A 68-residue minibinder against a Methylobacterium T5 Orf172 domain protein

The starting design is a helical minibinder aimed at a bacteriophage T5 Orf172 DNA-binding domain-containing protein from an unclassified Methylobacterium. All structures and outcomes here are computed predictions, not measurements, and real binding may differ.

Target sequence, possibly one domain of the protein: MSIGSTPDAGITRERRPTHVYLIARRVGVAMHAPVRIGVTDDISGEMATIQACCPFEATLIHAVRFPDGLVVANLLQGKFADHHLLRALGRGWYDMAPAEALTGLLAQLDAILALNGVSDEERLTVLNFLDAGSDAQEALRFLTSYVGADR

Starting binder: MREVTMVLYEHHKRNYELAKEVLAKIEAEEKALGSSPRIRRRKANMQRIIRNLEANMRREERQLAALQ

Structure prediction before any mutation:
Amino acid sequence: MSIGSTPDAGITRERRPTHVYLIARRVGVAMHAPVRIGVTDDISGEMATIQACCPFEATLIHAVRFPDGLVVANLLQGKFADHHLLRALGRGWYDMAPAEALTGLLAQLDAILALNGVSDEERLTVLNFLDAGSDAQEALRFLTSYVGADR
Amino acid sequence: MREVTMVLYEHHKRNYELAKEVLAKIEAEEKALGSSPRIRRRKANMQRIIRNLEANMRREERQLAALQ
């Protein structure tokens, strides 16, 4: 069965969580600059695509499934814009330590939840759902309510 | 690798300490107002979050020990 479609991409996309990810250069068992910041619906596929075009071994630092991962990624990329290696490595690569990038990602997530007036109990509940991955639907409904209230 | 694991550990530890504070407030509310299905659910949820954070911290401690 197919439903004829002109996609209403704006509304539909607001309800599709994505992963915000950080990828680093790997040397042996260590992680080093540079760091890539991006979004994807498929971490495994994204890693394979990046590795195929990357002149060094790439490894995942961390990924968070978040209802509007593009917003998170854009804010983080803006924060680190002075580190952008656009000329050398193309879009999305930053000259920064993996730990600094991870600290920034975690801080950005906390900031977004705080701006939406979420209680500590609610924030911990949302973060636990996001960490678990398997119950993202409940977290999505919760966060979508807060994003919608920003209208 | 060690620095990344430390960042995750501190993040989980901070949330663990906060979760313990939240649980204490729920328990105080229960003592003051009596148990209810809603209060029991909130308490159970926070206890589960605490257990998950403890597991995360234990994993990160093992990773740090293996890197030494």

Residues numbered above 68 belong to the target, and lower numbers are the binder's unless stated otherwise. Helix 1 begins on a hydrophobic patch, where Val4, Val7, Leu8 and His11 cover the target's Ile61, Pro98, Ala99, Leu102 and Leu106. It continues into acidic territory: Arg14 pairs with Asp110, while Asn15, Leu18 and Val22 lie along Asp120, Glu121 and Leu124. From helix 2, Arg42 forms a salt bridge with Glu121, Met46 and Ile49 rest against Leu124, and Asn45 and Asn52 hydrogen-bond to Thr125 and Asn128 respectively.

Each design is built on the best one so far, the baseline, and compared with it.

1. A19V, V22I and I26K together are expected to hurt badly. On helix 1, Val19 presses on Leu124, which alanine only grazed, Ile22 stays against Glu121, and Lys26 finds no steady partner. The binder shifts, gaining helix 2 contacts but pulling Leu18 off Asp120 and Leu124. Extra bulk may be wedging helix 1 away, though no single substitution can be blamed.

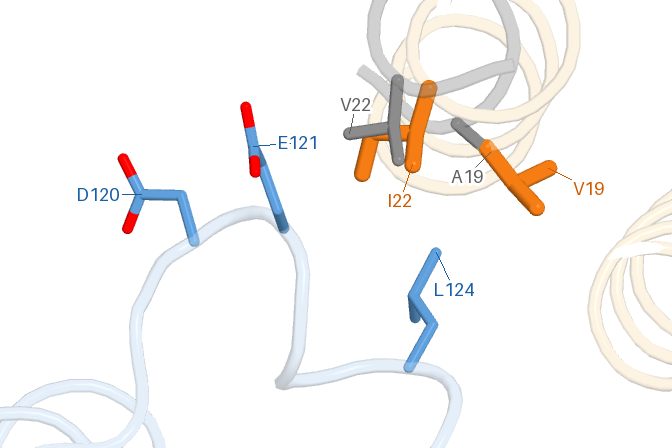
V22I and A19V near Asp120, Glu121 and Leu124, with old side chains gray, new ones orange and target residues blue. Each close-up shows one of several predicted models, with close polar atoms joined by dashes; the text goes by what most predictions agree on, which may be fewer bonds.

2. R14K is expected to make little difference. Lysine keeps the salt bridge that arginine makes with Asp110, so either positive side chain seems adequate. The baseline keeps Arg14.

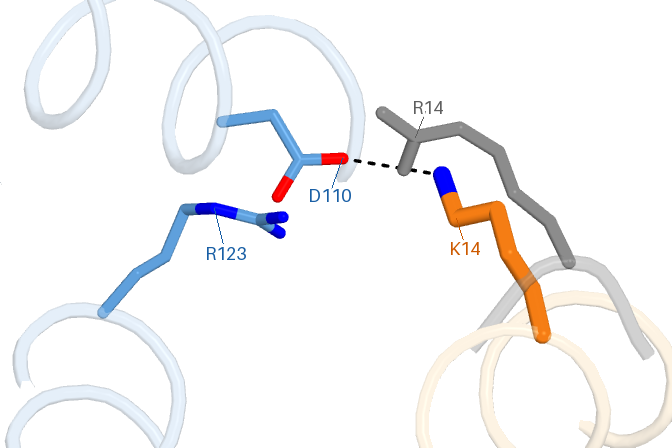
R14K beside the target's Asp110 and Arg123.

3. With E3I, no real change is expected. Near the start of helix 1, isoleucine settles on Ala99, which glutamate hardly reached, but Val7 loses its own contact there. This looks like an even trade, and it is not kept.

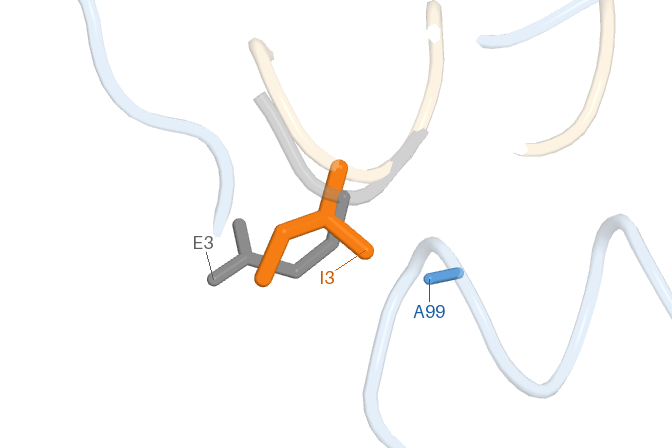
E3I next to the target's Ala99.

4. Combining L18V with M46K is expected to hurt. Val18 still touches Asp120 and Leu124. On helix 2, Lys46 keeps methionine's contacts with Glu121 and Leu124, adding a salt bridge to Glu121 and hydrogen bonds to its backbone and Thr125, while Arg42 stops resting against Glu121. Burying a charge may cost more than those bonds repay, or the shorter valine may be responsible.

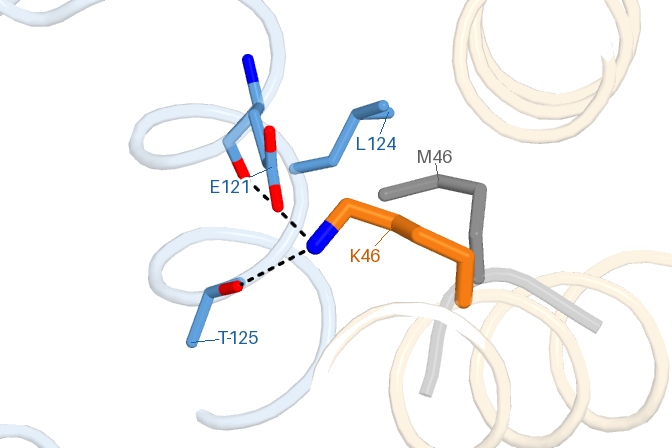
M46K with the target's Glu121, Leu124 and Thr125.

5. L8K plus L18Q is expected to be neutral. Lys8 retains leucine's contact with Leu102, reaches the target's His62 and hydrogen-bonds to the target's Ile61 backbone. Gln18 gives up Asp120 and Leu124 for a hydrogen bond to Arg123. A gain and a loss could be cancelling, and the baseline stands.

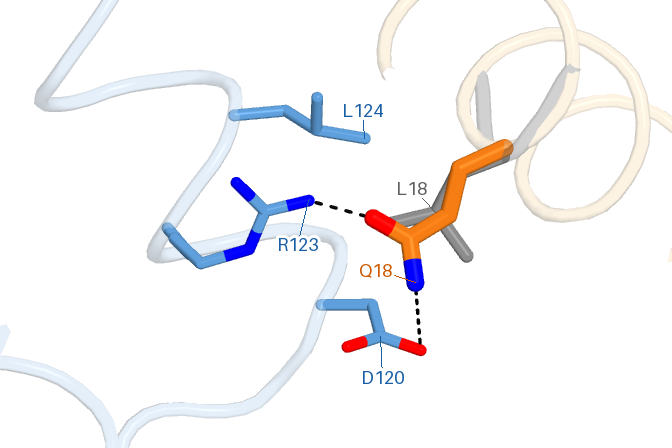
L18Q among the target's Asp120, Arg123 and Leu124.

6. R48N is expected to help, and it enters the baseline. Arginine at this helix 2 position has no consistent target contact, and asparagine only brushes Asn128. The contacts do not explain the improvement.

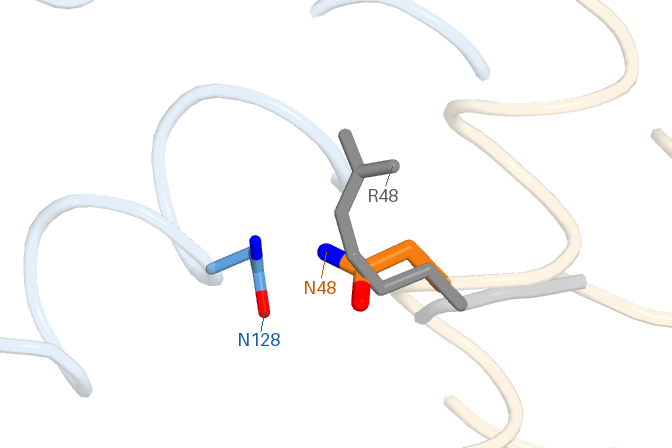
R48N near the target's Asn128.

7. N15Q and L18K are expected to help as a pair, and both are carried forward. Glutamine, one carbon longer than asparagine, reaches Leu127 as well as Leu124. Lys18 preserves leucine's contacts with Asp120 and Leu124 and adds a salt bridge to Asp120. Its hydrocarbon stem and charged tip plausibly suit this border between greasy and acidic surface. Elsewhere, His12 gains a hydrogen bond to Asp131 and Val22 meets Leu124. The credit cannot be divided between the two.

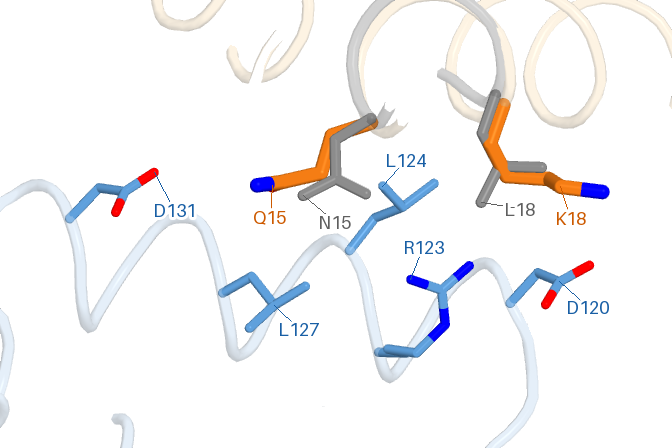
L18K and N15Q facing the target's Asp120, Leu124, Leu127 and Asp131.

8. The trio K18R, V22E and R42E is expected to hurt severely. Arg18 loses the Asp120 salt bridge and sits near the positive Arg123. Glu22 replaces valine's packing with a negative charge beside Asp120, and Glu42 turns the Glu121 salt bridge into a meeting of two acids. Repulsion is the likely cause, with all three sites as candidates.

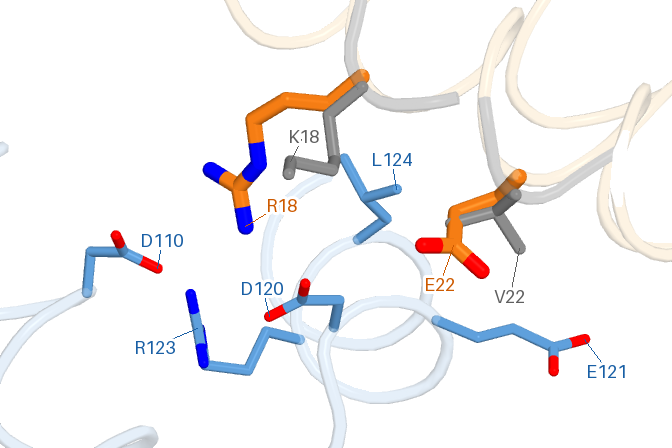
K18R and V22E near the target's Asp120, Glu121, Arg123 and Leu124.

9. On its own, R42K is expected to hurt. Lysine lies against Glu121 and forms a salt bridge just as arginine does, so the contacts show no obvious loss. Arginine's broad, flat guanidinium group may simply fit the carboxylate better.

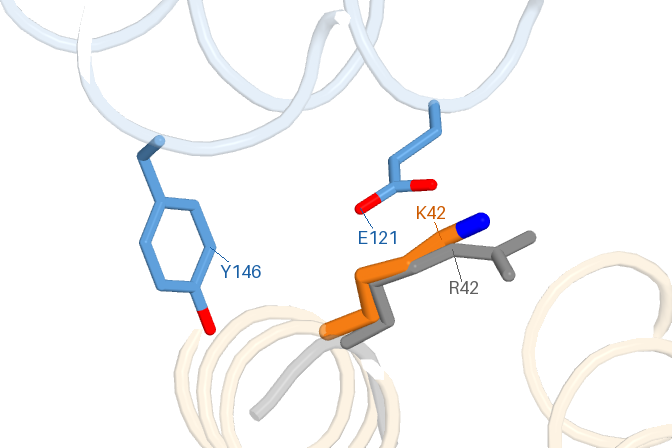
R42K with the target's Glu121 and Tyr146.

10. A design carrying K18R, A19L and N52F is expected to hurt binding a great deal. Arg18 pairs with Asp110 as well as Asp120, but again approaches Arg123. Leu19 leans on Leu124, and Phe52 forfeits asparagine's hydrogen bond to Asn128. Meanwhile Met46 and Ile49 come off Leu124, and Gln15 off Leu127. As in design 1, a larger residue 19 may be displacing its neighbours, although it is never tested alone.

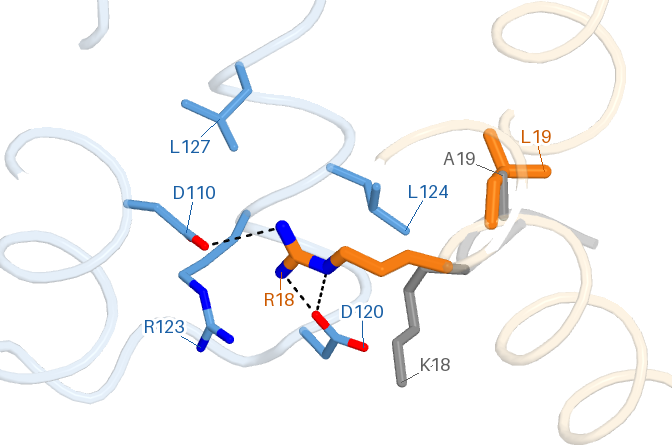
K18R and A19L beside the target's Asp110, Asp120, Arg123 and Leu124.

11. N56Y is expected to leave things about level. The tyrosine on helix 2 lies against Asp131, which asparagine only skimmed. Covering a charged side chain with a ring apparently earns little, and the baseline is unchanged.

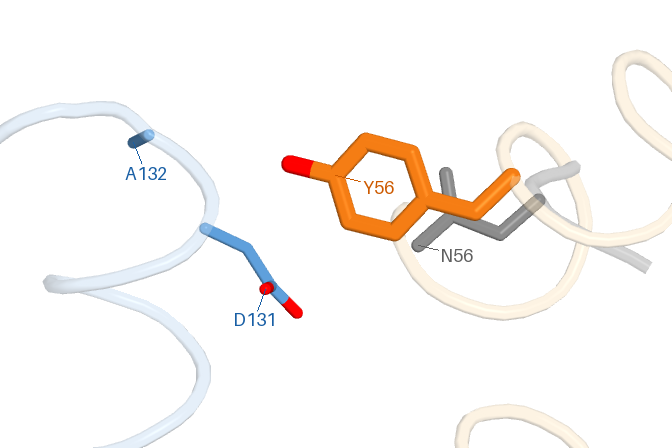
N56Y by the target's Asp131 and Ala132.

12. The charge reversal E3K is expected to hurt. Both side chains scarcely reach Ala99, so the interface offers no explanation. Lysine is generally less favourable near a helix's N-terminus, which could matter here, given that uncharged isoleucine is tolerated.

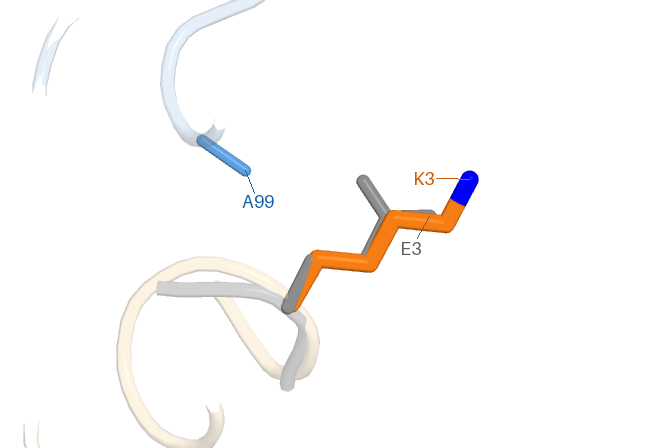
E3K near the target's Ala99.

13. R42S is expected to hurt. Serine manages a hydrogen bond to Glu121 but loses arginine's salt bridge and packing, and Val22 also parts from Glu121. Taken with R42K, this suggests the site favours arginine's shape along with its charge.

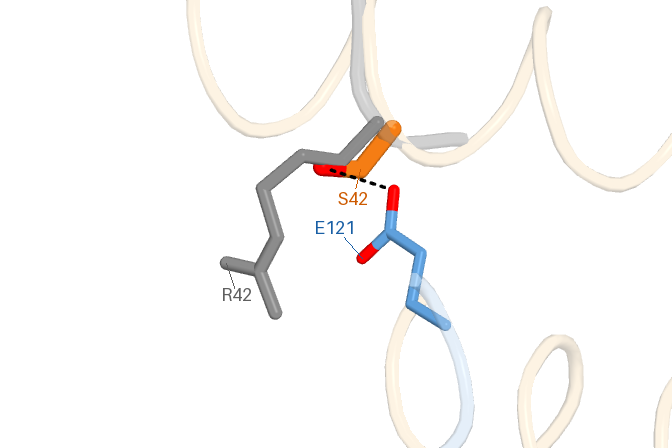
R42S opposite the target's Glu121.

14. Little change is expected from N52S. The shorter serine drops the hydrogen bond to Asn128 and makes only glancing contact, which implies that this bond is dispensable. Asn52 stays in the baseline.

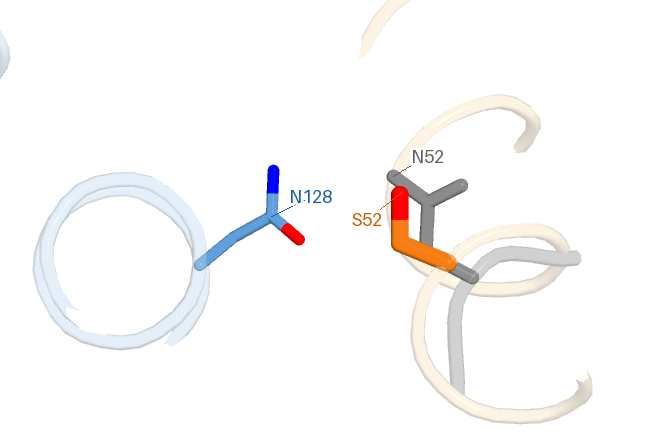
N52S beside the target's Asn128.

15. Together, Q15R and I49R are expected to hurt substantially. Arg15 keeps glutamine's contacts with Leu124 and Leu127 and forms a salt bridge with Asp131, while His12 loses its bond to that residue. Arg49 touches only Asn128, abandoning isoleucine's hold on Leu124 and Thr125. Losing that central hydrophobic packing is a plausible cause, but the substitutions are not separated.

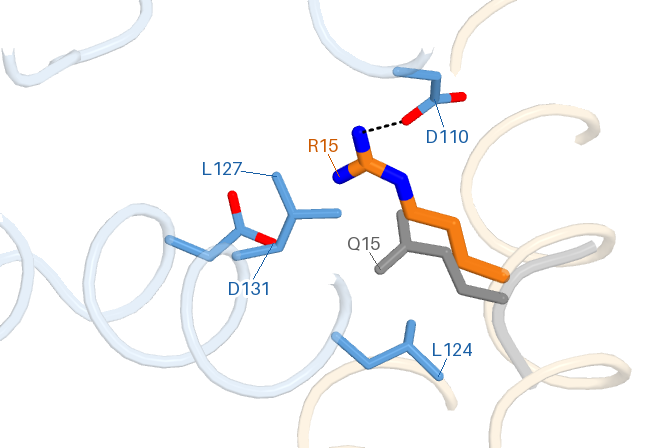
Q15R with the target's Leu124, Leu127 and Asp131.

16. Pairing L8R with H11Y is expected to hurt. Arg8 hydrogen-bonds to the target's Ile61 backbone but leaves Leu102, which both leucine and lysine cover. Tyr11 stays on Leu106 and adds packing and a hydrogen bond with Asp110, yet His12 separates from Asp131 and Gln15 from Leu127. The new polar contacts seem not to make up for these losses.

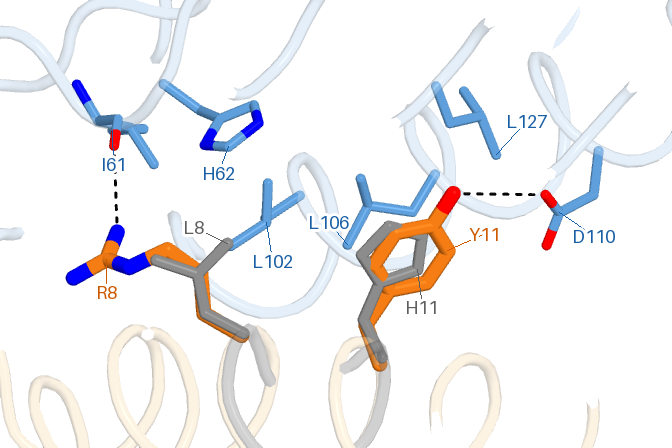
H11Y and L8R near the target's Ile61, Leu102, Leu106 and Asp110.

17. L8Y, V22A and N56Y in combination are expected to help, and all three join the baseline. Tyr8 keeps Leu102 covered, lies against the target's His62, and hydrogen-bonds to both that histidine and the target's Ile61 backbone. Ala22 withdraws from Glu121 and only grazes Leu124, while Tyr56 rests on Asp131. Ile26 now reaches Glu121 and Arg41 engages Ala149. In exchange, Met1, Val4 and Lys18 lose their packing with the target's Met31, Ile61 and Asp120 respectively. Since N56Y alone is neutral, the gain probably involves Tyr8, Ala22 or both.

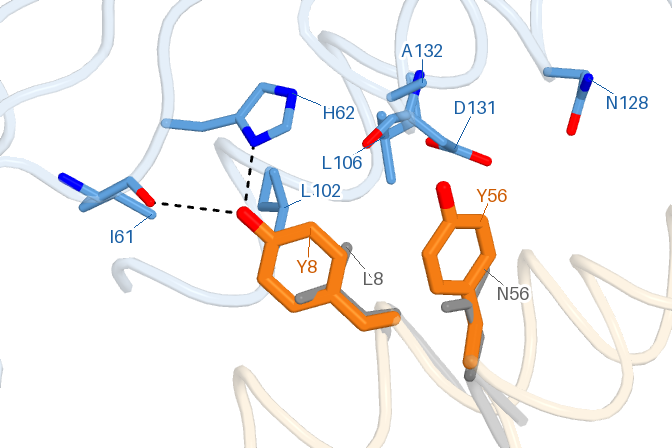
L8Y and N56Y with the target's Ile61, His62, Leu102 and Asp131.

Design 17 is the best overall and is predicted to be far better than the start, with a confidently modelled interface. It carries L8Y, N15Q, L18K, V22A, R48N and N56Y.

Final binder: MREVTMVYYEHHKRQYEKAKEALAKIEAEEKALGSSPRIRRRKANMQNIIRNLEAYMRREERQLAALQ

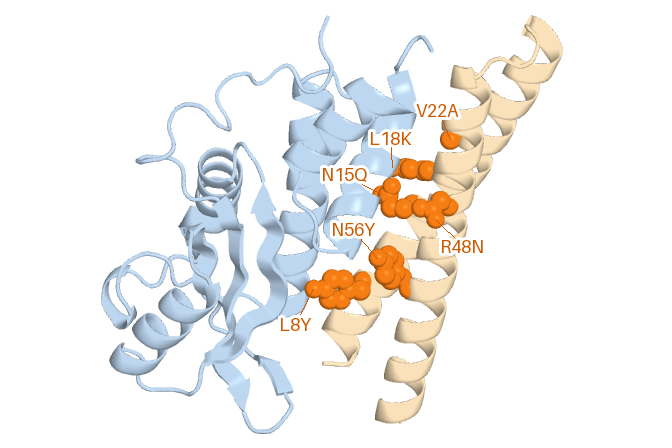
The final complex, with the target pale blue, the binder pale orange and side chains that differ from the start as orange spheres.

So what does this target want? The predictions favour a snug cover over Leu124, supplied by Gln15, Lys18 and Ala19 on helix 1 and the hydrophobic Met46 and Ile49 on helix 2. Around that centre they favour positive charge facing the acids, most clearly arginine at 42 against Glu121. On the patch around Leu102, they favour keeping Val4, Val7 and His11 in contact, with a residue at 8, such as tyrosine, that adds hydrogen bonds while still covering the leucine. Arg38, Arg41 and Asn45 extend the final interface onto the target's C-terminal region, and asparagine is preferred to arginine at 48 for unclear reasons.

The predictions argue against replacing Arg42 or putting lysine at 3. With less certainty, since the evidence comes from combined substitutions, they also disfavour acids at 22 and 42, arginine at 18, extra bulk at 19, and charged side chains at 46 or 49.